# Antibody Fv variants against a HicA-like protein

The target is the bacterial protein YcfA, a putative RNA-binding member of the HicA-like mRNA interferase family.

Target sequence: MPKLPVVSGAEVVRALERLGFVIVRQRGSHLVMRRGSAGCVVPNHRELKVGTLVGVLKQAGVSIEAFLEALHA

Starting Fv, with heavy (HC) and light (LC) chains each numbered sequentially: VH: QVQLQQSGAELVRAGSSVKMSCKASGYTSTDYTMNWVKQRPGQGLEWIGYIWPEDGETSYNEKFKGKTTLTVDRSSSTAYMQLRSLTSEDAAVYFCARRDPLGELGGDPYEASWGQGTTLTVSS VL: DIQMTQTTSSLSASLGDRVTISCRASQDIRNFLNWYQQKPDGTVKLLIYYASNLQSGVPSRFSGSGSGTDYSLTISNLEHEDIATYFCQQDWGDHLTFGGGTKLEIK

Predicted structure:
Amino acid sequence: MPKLPVVSGAEVVRALERLGFVIVRQRGSHLVMRRGSAGCVVPNHRELKVGTLVGVLKQAGVSIEAFLEALHA
Amino acid sequence: QVQLQQSGAELVRAGSSVKMSCKASGYTSTDYTMNWVKQRPGQGLEWIGYIWPEDGETSYNEKFKGKTTLTVDRSSSTAYMQLRSLTSEDAAVYFCARRDPLGELGGDPYEASWGQGTTLTVSS
Amino acid sequence: DIQMTQTTSSLSASLGDRVTISCRASQDIRNFLNWYQQKPDGTVKLLIYYASNLQSGVPSRFSGSGSGTDYSLTISNLEHEDIATYFCQQDWGDHLTFGGGTKLEIK
């Protein structure tokens, strides 16, 4: 399993946008994102805990590998 | 399935404070809001506010700002609501309710759940 | 906040009837509309989410419809267990708000 980096909510959003997700609404500082039938909730923190990031990617149906590629594109 | 167990009925003197709890059991994630809802006898449902267990962020109905404080203890999967400066207007049943912001997608194993309610009686 | 209105506060019907409960939002809520059932003992259960999707475990005689500002819950083939108060609730805005409720009684 590749090591997950330390990322901000903004970086996660940007990576997911590159993967075709869009922000559809917001609940406080938490951003609800969708791509067709897929979705996730991204906390817009300056630093996401690893467990939180894993949860976001699982919700979204995005592999760690795809996320890392999008993060560094 | 997530089950929400609320603390027992409270009888509290006017002017004092009360803190009630809502414990989540079963499989839980941090990707939901815990909401609190007031229902006076014979009345409808009134949303008080929510808290995100993930980071403790809160949002309140303007009517309840100053009256309520929402908190969580993540280690025990328990949400709390404190009501201060109690009056007869605060006598009600209070519910906690889990809301998944992705609820429109359906099929979520974290089904929307309501607690059984906590009855608050306020004595003079 | 988005105001939710249920103009019918109570409704009386017979077993086997089909009833429709209406709910109106003060602005477009993009189908982010849920229906809840509150039984006489006070327990609350989600019936319909995203205006028309039936929650798992809810009988198919319940259905939801509508869009924009106008939404409806329909109960077909009314049964004794359907005696309850029905609330709509919007989930579009940051603050969640409820309709005033419609109490269903069996004649």

All structures and binding effects described here are computed, not measured.

## 1. HC p.Asp31Ile and HC p.Leu105Pro

HC Asp31 in CDR-H1 hydrogen-bonds to the target's helical Gln59, while HC Leu105 in CDR-H3 rests against target Arg34. With both swaps, predicted binding is far weaker than for the starting design, which remains the parent (the best design so far). No reliable pose emerges. Proline may distort the loop, or isoleucine may fit poorly, but their effects cannot be separated.

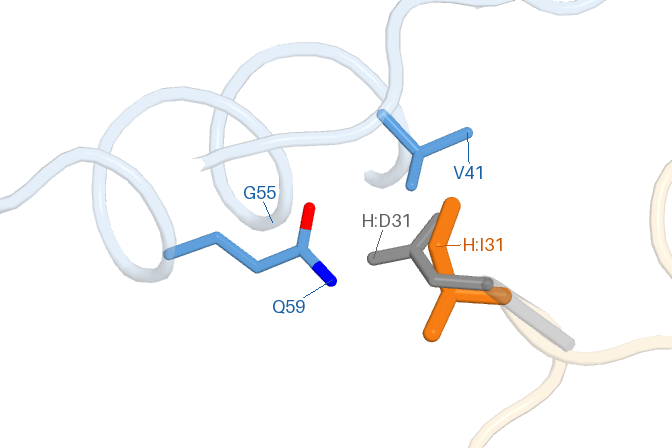
HC p.Asp31Ile is overlaid on the parent's pose near Val41, Gly55 and Gln59, with the old side chain gray, the new one orange and target residues blue. The close-ups each come from a single predicted structure, whose polar contacts are dashed; only those that persist from model to model count as bonds in the text.

## 2. LC p.Asp94Gly

LC Asp94 in CDR-L3 hydrogen-bonds with target Arg27 through its own backbone, and also with the backbone of target Gly28. The glycine variant underperforms badly in silico and is dropped. The model cannot place it with confidence; glycine's flexibility may unsettle a loop that presents several backbone groups to Arg27.

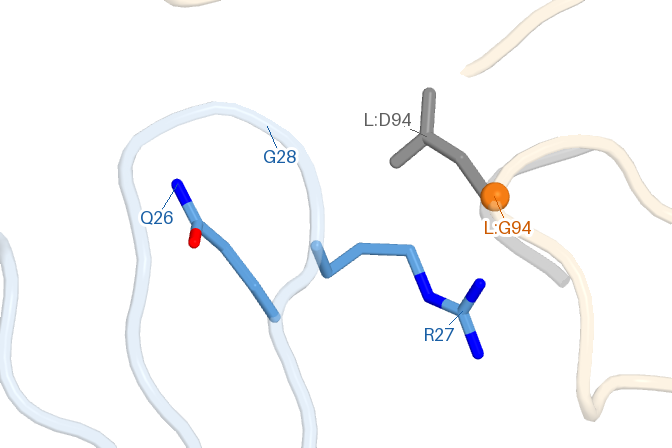
LC p.Asp94Gly is overlaid on the parent's pose beside target Gln26, Arg27 and Gly28.

## 3. HC p.Asp55Asn

In CDR-H2, HC Asp55 touches and hydrogen-bonds to His45 in a target loop. The swap is predicted to be deleterious, so aspartate stays. Asparagine keeps both interactions, although HC Trp52 loses contact with target Val41. The negative charge may matter here, particularly if the histidine is partly protonated.

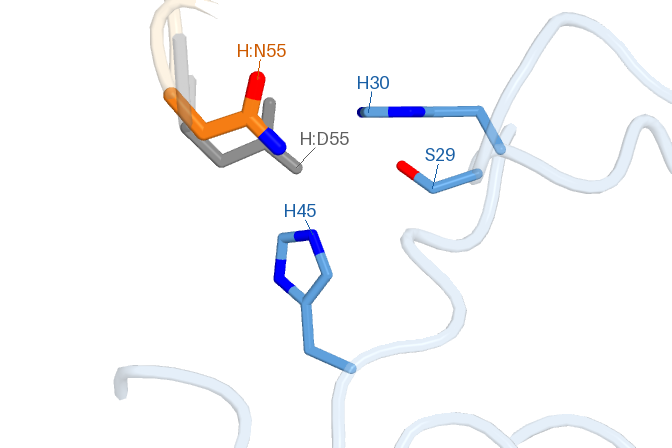
HC p.Asp55Asn is shown with target Ser29, His30 and His45.

## 4. LC p.Phe32Tyr

The ring of LC Phe32 in CDR-L1 lies against Arg25 on a target strand. Predicted binding is stronger with tyrosine, and this variant becomes the parent. The ring keeps its contact, the hydroxyl finds no evident partner, and LC Asp94 loses its backbone bond to target Arg27. The contacts do not explain the gain.

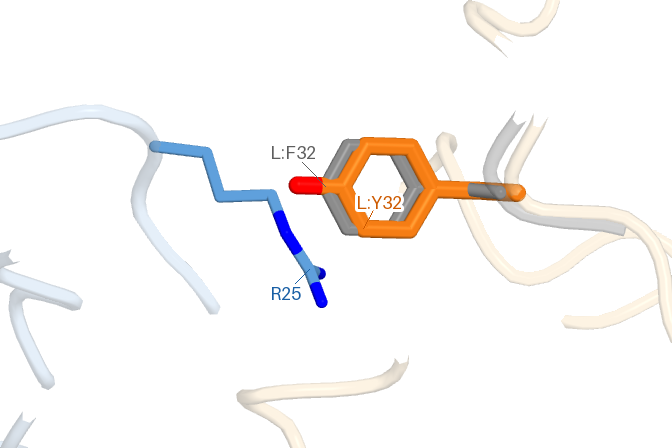
LC p.Phe32Tyr is shown beside target Arg25.

## 5. HC p.Glu104Phe

HC Glu104 in CDR-H3 packs against target Arg34 and forms a salt bridge with it. This variant underperforms in silico and is set aside. Phenylalanine still meets Arg34 but cannot pair with its charge, a likely cost. In CDR-H2, HC Glu57 gains contact with target His30, but HC Tyr50 and Trp52 lose interactions with target Arg27, and HC Glu54 leaves target Pro43.

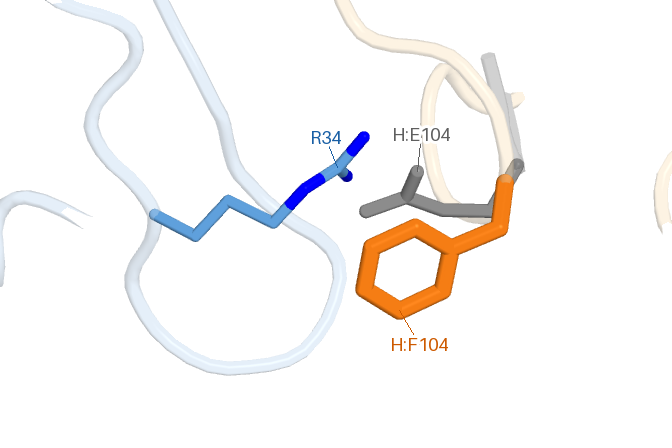
HC p.Glu104Phe is shown beside target Arg34.

## 6. HC p.Asp31Leu and HC p.Glu104Phe

In the parent, HC Asp31 touches only target Gln59, and HC Glu104 pairs with target Arg34. Together the swaps are predicted to be beneficial, and both carry forward. Leu31 reaches a largely nonpolar target patch formed by strand residues Val41 and Pro43 and helix residues Gly55, Val56 and Gln59. Phe104 only grazes target Arg25 and Arg34. Since Phe104 alone underperforms on the same parent, the gain probably comes from leucine covering this patch.

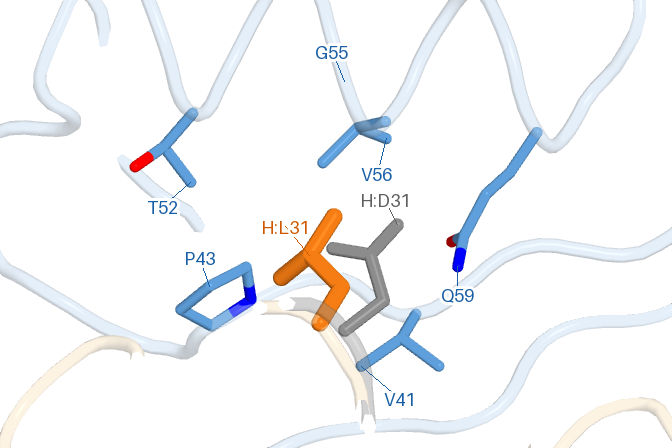
HC p.Asp31Leu is shown among target Val41, Pro43, Gly55, Val56 and Gln59.

## 7. LC p.Gly93Ala

LC Gly93 in CDR-L3 makes a backbone hydrogen bond to target Arg27. Adding a methyl group is predicted to be neutral, and glycine is retained. The bond survives, as it needs no side chain. HC Arg99 now lies near the like-charged Arg27, without an evident net penalty.

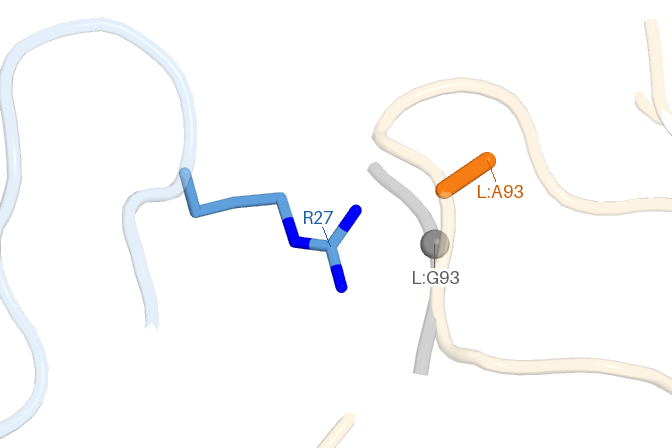
LC p.Gly93Ala is shown beside target Arg27.

## 8. HC p.Tyr50Gln and LC p.Asp91Arg

Both positions engage target Arg27. HC Tyr50 in CDR-H2 leans on it and bonds to the backbone of target Gly28, while LC Asp91 in CDR-L3 supplies a salt bridge and a backbone hydrogen bond. Predicted binding is much weaker, and neither swap is kept. No dependable pose results. Losing an aromatic wall and placing positive charge beside an arginine could each hurt, but neither is tested alone.

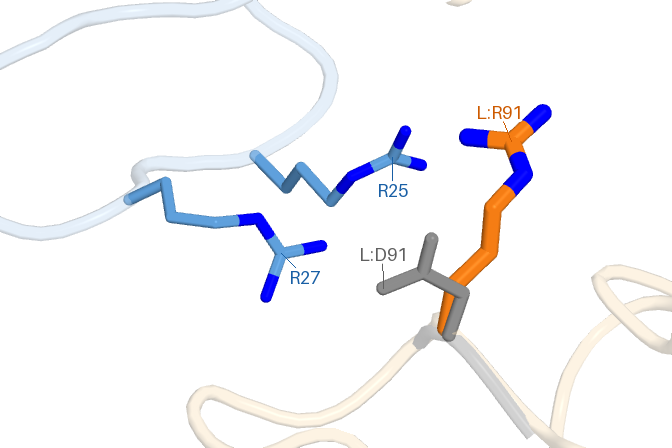
LC p.Asp91Arg is overlaid on the parent's pose near target Arg25 and Arg27.

## 9. HC p.Leu31Gln

HC Leu31 covers the patch between the target's sheet and helix. With glutamine, predicted binding is weaker, so leucine stays. The new side chain keeps target Val41 and Gln59 but loses Pro43, Gly55 and Val56. A polar amide seems less suited to this surface, supporting the hydrophobic explanation for variant 6.

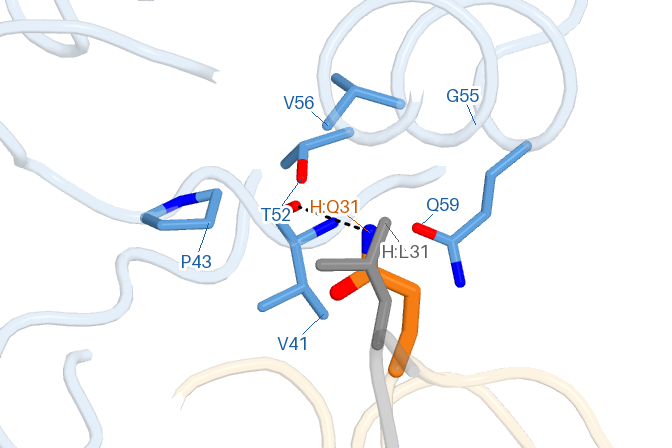
HC p.Leu31Gln is shown among target Val41, Pro43, Gly55, Val56 and Gln59.

## 10. HC p.Phe104Tyr

HC Phe104 makes only glancing contact with target Arg25 and Arg34. The tyrosine variant performs about as well as the parent in silico and is not adopted. Tyr104 packs against Arg34 and hydrogen-bonds to it, and HC Leu105 reaches target Gly39, but HC Leu102 loses target Gln59. These changes may offset one another.

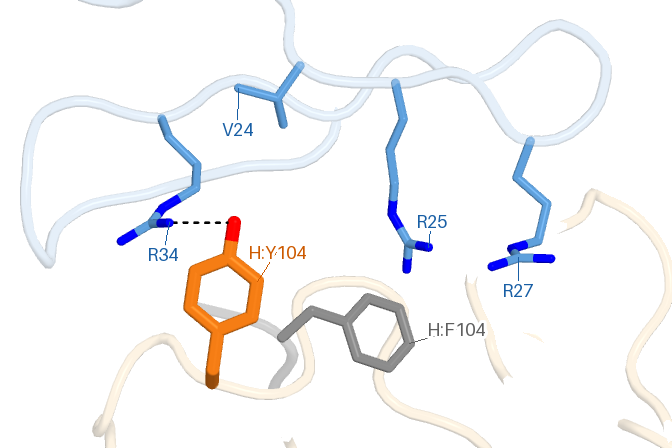
HC p.Phe104Tyr is shown with target Val24, Arg25, Arg27 and Arg34.

## 11. HC p.Arg99Val

HC Arg99, at the base of CDR-H3, has no persistent contact with the target. The valine variant outperforms the parent in silico and replaces it. Valine makes no steady contact either, but HC Thr33 now packs against target Arg27. The benefit is probably indirect: removing a bulky cation, seen near Arg27 in variant 7, may help that target side chain settle.

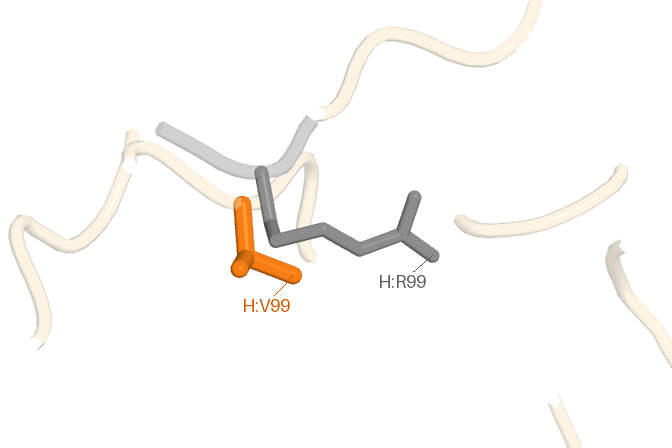
HC p.Arg99Val is shown with no target residue close enough to draw.

## 12. HC p.Gly103Ile

HC Gly103 in CDR-H3 just brushes target Arg25. Isoleucine is predicted to be beneficial and joins the parent. It has no lasting target contact of its own, yet neighboring HC Phe104 now reaches target Val32. A branched residue may restrict the loop and position that ring against the sheet.

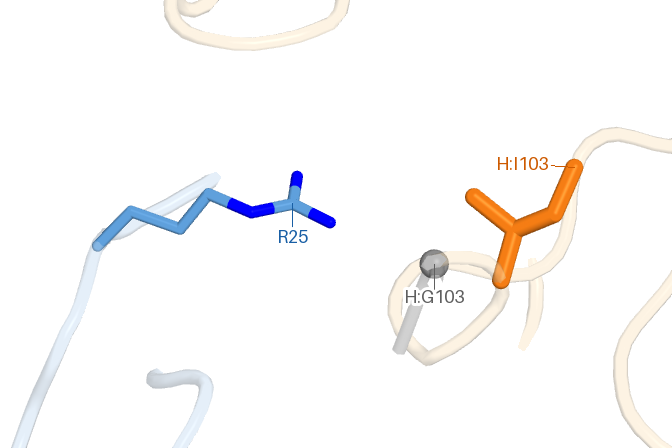
HC p.Gly103Ile is shown near target Arg25.

## 13. LC p.Asp94Lys

LC Asp94 now hydrogen-bonds only to the backbone of target Gly28. Reversing its charge leaves predicted binding essentially unchanged, and the parent stands. Lysine gives up that bond and merely skims target Arg27, while HC Tyr50 also loses its bond to Gly28. The acid thus seems dispensable, suggesting that variant 2 suffers from glycine's flexibility.

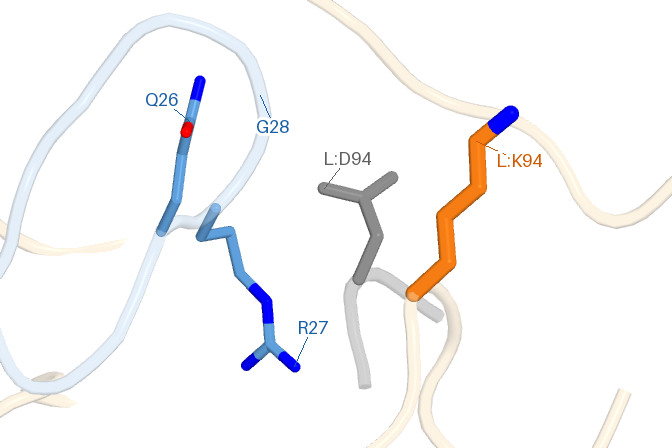
LC p.Asp94Lys is shown with target Gln26, Arg27 and Gly28.

## 14. HC p.Pro101Tyr

HC Pro101 in CDR-H3 touches target Val41 and bonds to target Arg25 through its backbone. The swap is predicted to be deleterious and is discarded. Tyrosine instead packs against and hydrogen-bonds to target Arg27. HC Thr33 loses Arg27, and HC Phe104 loses target Val32 and Arg34. Proline probably maintains a loop shape worth more than the new contacts.

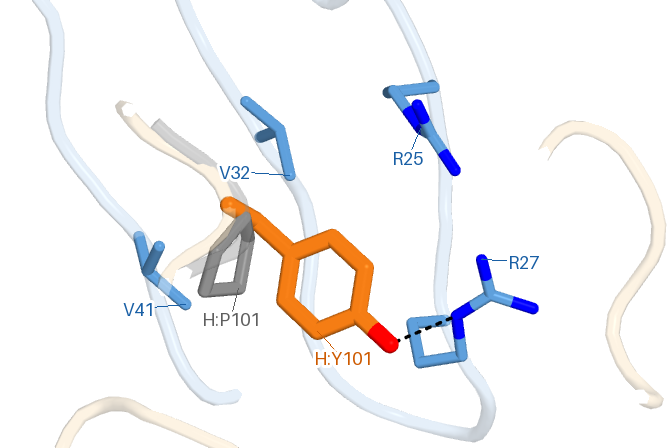
HC p.Pro101Tyr is shown with target Arg25, Arg27, Val32 and Val41.

## 15. HC p.Trp52Asn

HC Trp52 in CDR-H2 spans target Arg27, His30 and Val41 and hydrogen-bonds to the Arg27 backbone. With asparagine, predicted binding is far weaker, so tryptophan stays. Only the His30 contact survives, and HC Glu57 loses its hydrogen bond to that histidine. A new salt bridge from LC Asp94 to Arg27 does not compensate. The broad indole appears to be a central anchor.

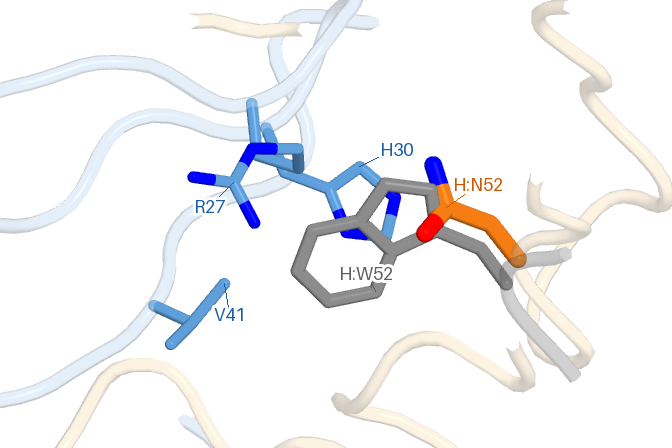
HC p.Trp52Asn is shown with target Arg27, His30 and Val41.

## 16. HC p.Phe104Ser and LC p.Tyr32Ala

HC Phe104 lies against target Val32 and Arg34, and LC Tyr32 against target Arg25. The double variant underperforms in silico and is not kept. Serine scarcely reaches Arg25, and alanine has no steady contact. Arg25 also loses its bond to HC Pro101 and its salt bridge to LC Asp91, though it gains a backbone bond from LC Trp92. Lost aromatic packing is the likely cause, with each swap's share unknown.

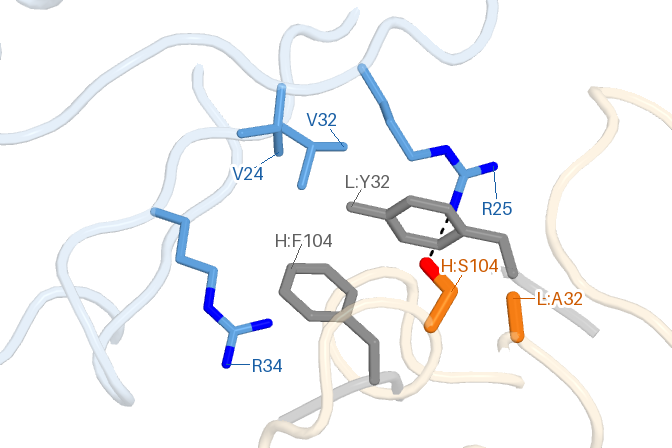
HC p.Phe104Ser and LC p.Tyr32Ala are shown with target Val24, Arg25, Val32 and Arg34.

## 17. LC p.Tyr32Phe

This swap restores the original residue where LC Tyr32 meets target Arg25. It is predicted to be neutral, and tyrosine remains. Phenylalanine makes the same contact, so the tyrosine advantage in variant 4 may depend on the surrounding sequence.

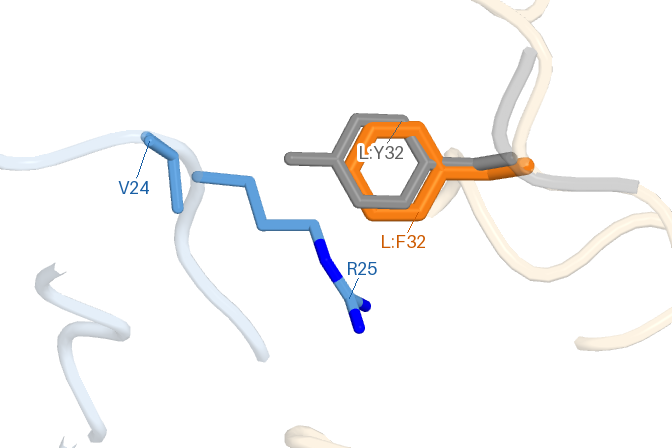
LC p.Tyr32Phe is shown with target Val24 and Arg25.

## 18. HC p.Phe104Trp

HC Phe104 sits on target Val32 and Arg34. Tryptophan matches the parent in silico and is not adopted. It keeps both contacts, extends to target Ser37 and Gly39, and hydrogen-bonds to the Ser37 backbone. LC Tyr50 gains a bond to Arg34, while HC Leu105 loses contact with it. The wider footprint may partly just replace its neighbor's packing.

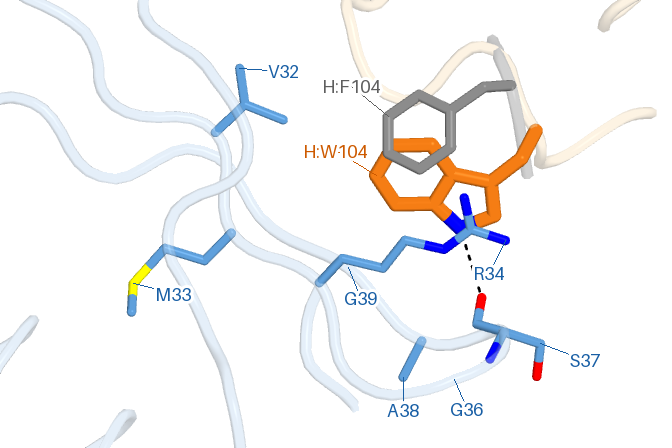
HC p.Phe104Trp is shown with target Val32, Arg34, Ser37 and Gly39.

## The resulting design

Variant 12 is the best overall, carrying HC p.Asp31Leu, p.Arg99Val, p.Gly103Ile and p.Glu104Phe, plus LC p.Phe32Tyr. Its interface is modelled with confidence, and its predicted binding is far stronger than that of the starting Fv.

Final sequence: VH: QVQLQQSGAELVRAGSSVKMSCKASGYTSTLYTMNWVKQRPGQGLEWIGYIWPEDGETSYNEKFKGKTTLTVDRSSSTAYMQLRSLTSEDAAVYFCARVDPLIFLGGDPYEASWGQGTTLTVSS VL: DIQMTQTTSSLSASLGDRVTISCRASQDIRNYLNWYQQKPDGTVKLLIYYASNLQSGVPSRFSGSGSGTDYSLTISNLEHEDIATYFCQQDWGDHLTFGGGTKLEIK

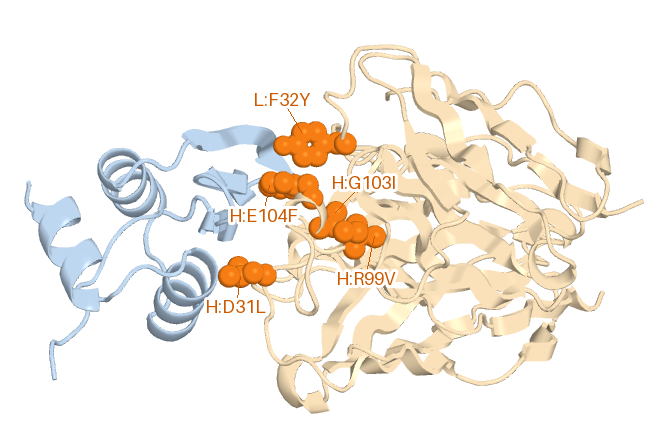
The final complex is shown with the target pale blue, the binder pale orange and side chains that differ from the start as orange spheres.

## What the target wants from a binder

The predictions favor surrounding target Arg25 and Arg27 with aromatic rings and an acid. HC Trp52 has the clearest support, while HC Tyr50 and LC Asp91 are tested only together. Tyrosine or phenylalanine serves at LC 32.

Beside the target helix, the predictions favor leucine at HC 31 over polar residues. Target His45 appears to prefer aspartate to asparagine at HC 55. Near target Val32 and Arg34, all three aromatics tried at HC 104 perform similarly, although phenylalanine alone underperforms the original glutamate.

Residues with no steady target contact also count, with valine favored at HC 99 and isoleucine at HC 103. Keep HC Pro101, and avoid glycine at LC 94, a small replacement for HC Trp52, and shrinking HC 104 and LC 32 together. Positive charge close to target Arg27 is suspect, though lysine is tolerated at LC 94. Extra hydrogen bonds alone do not ensure stronger predicted binding.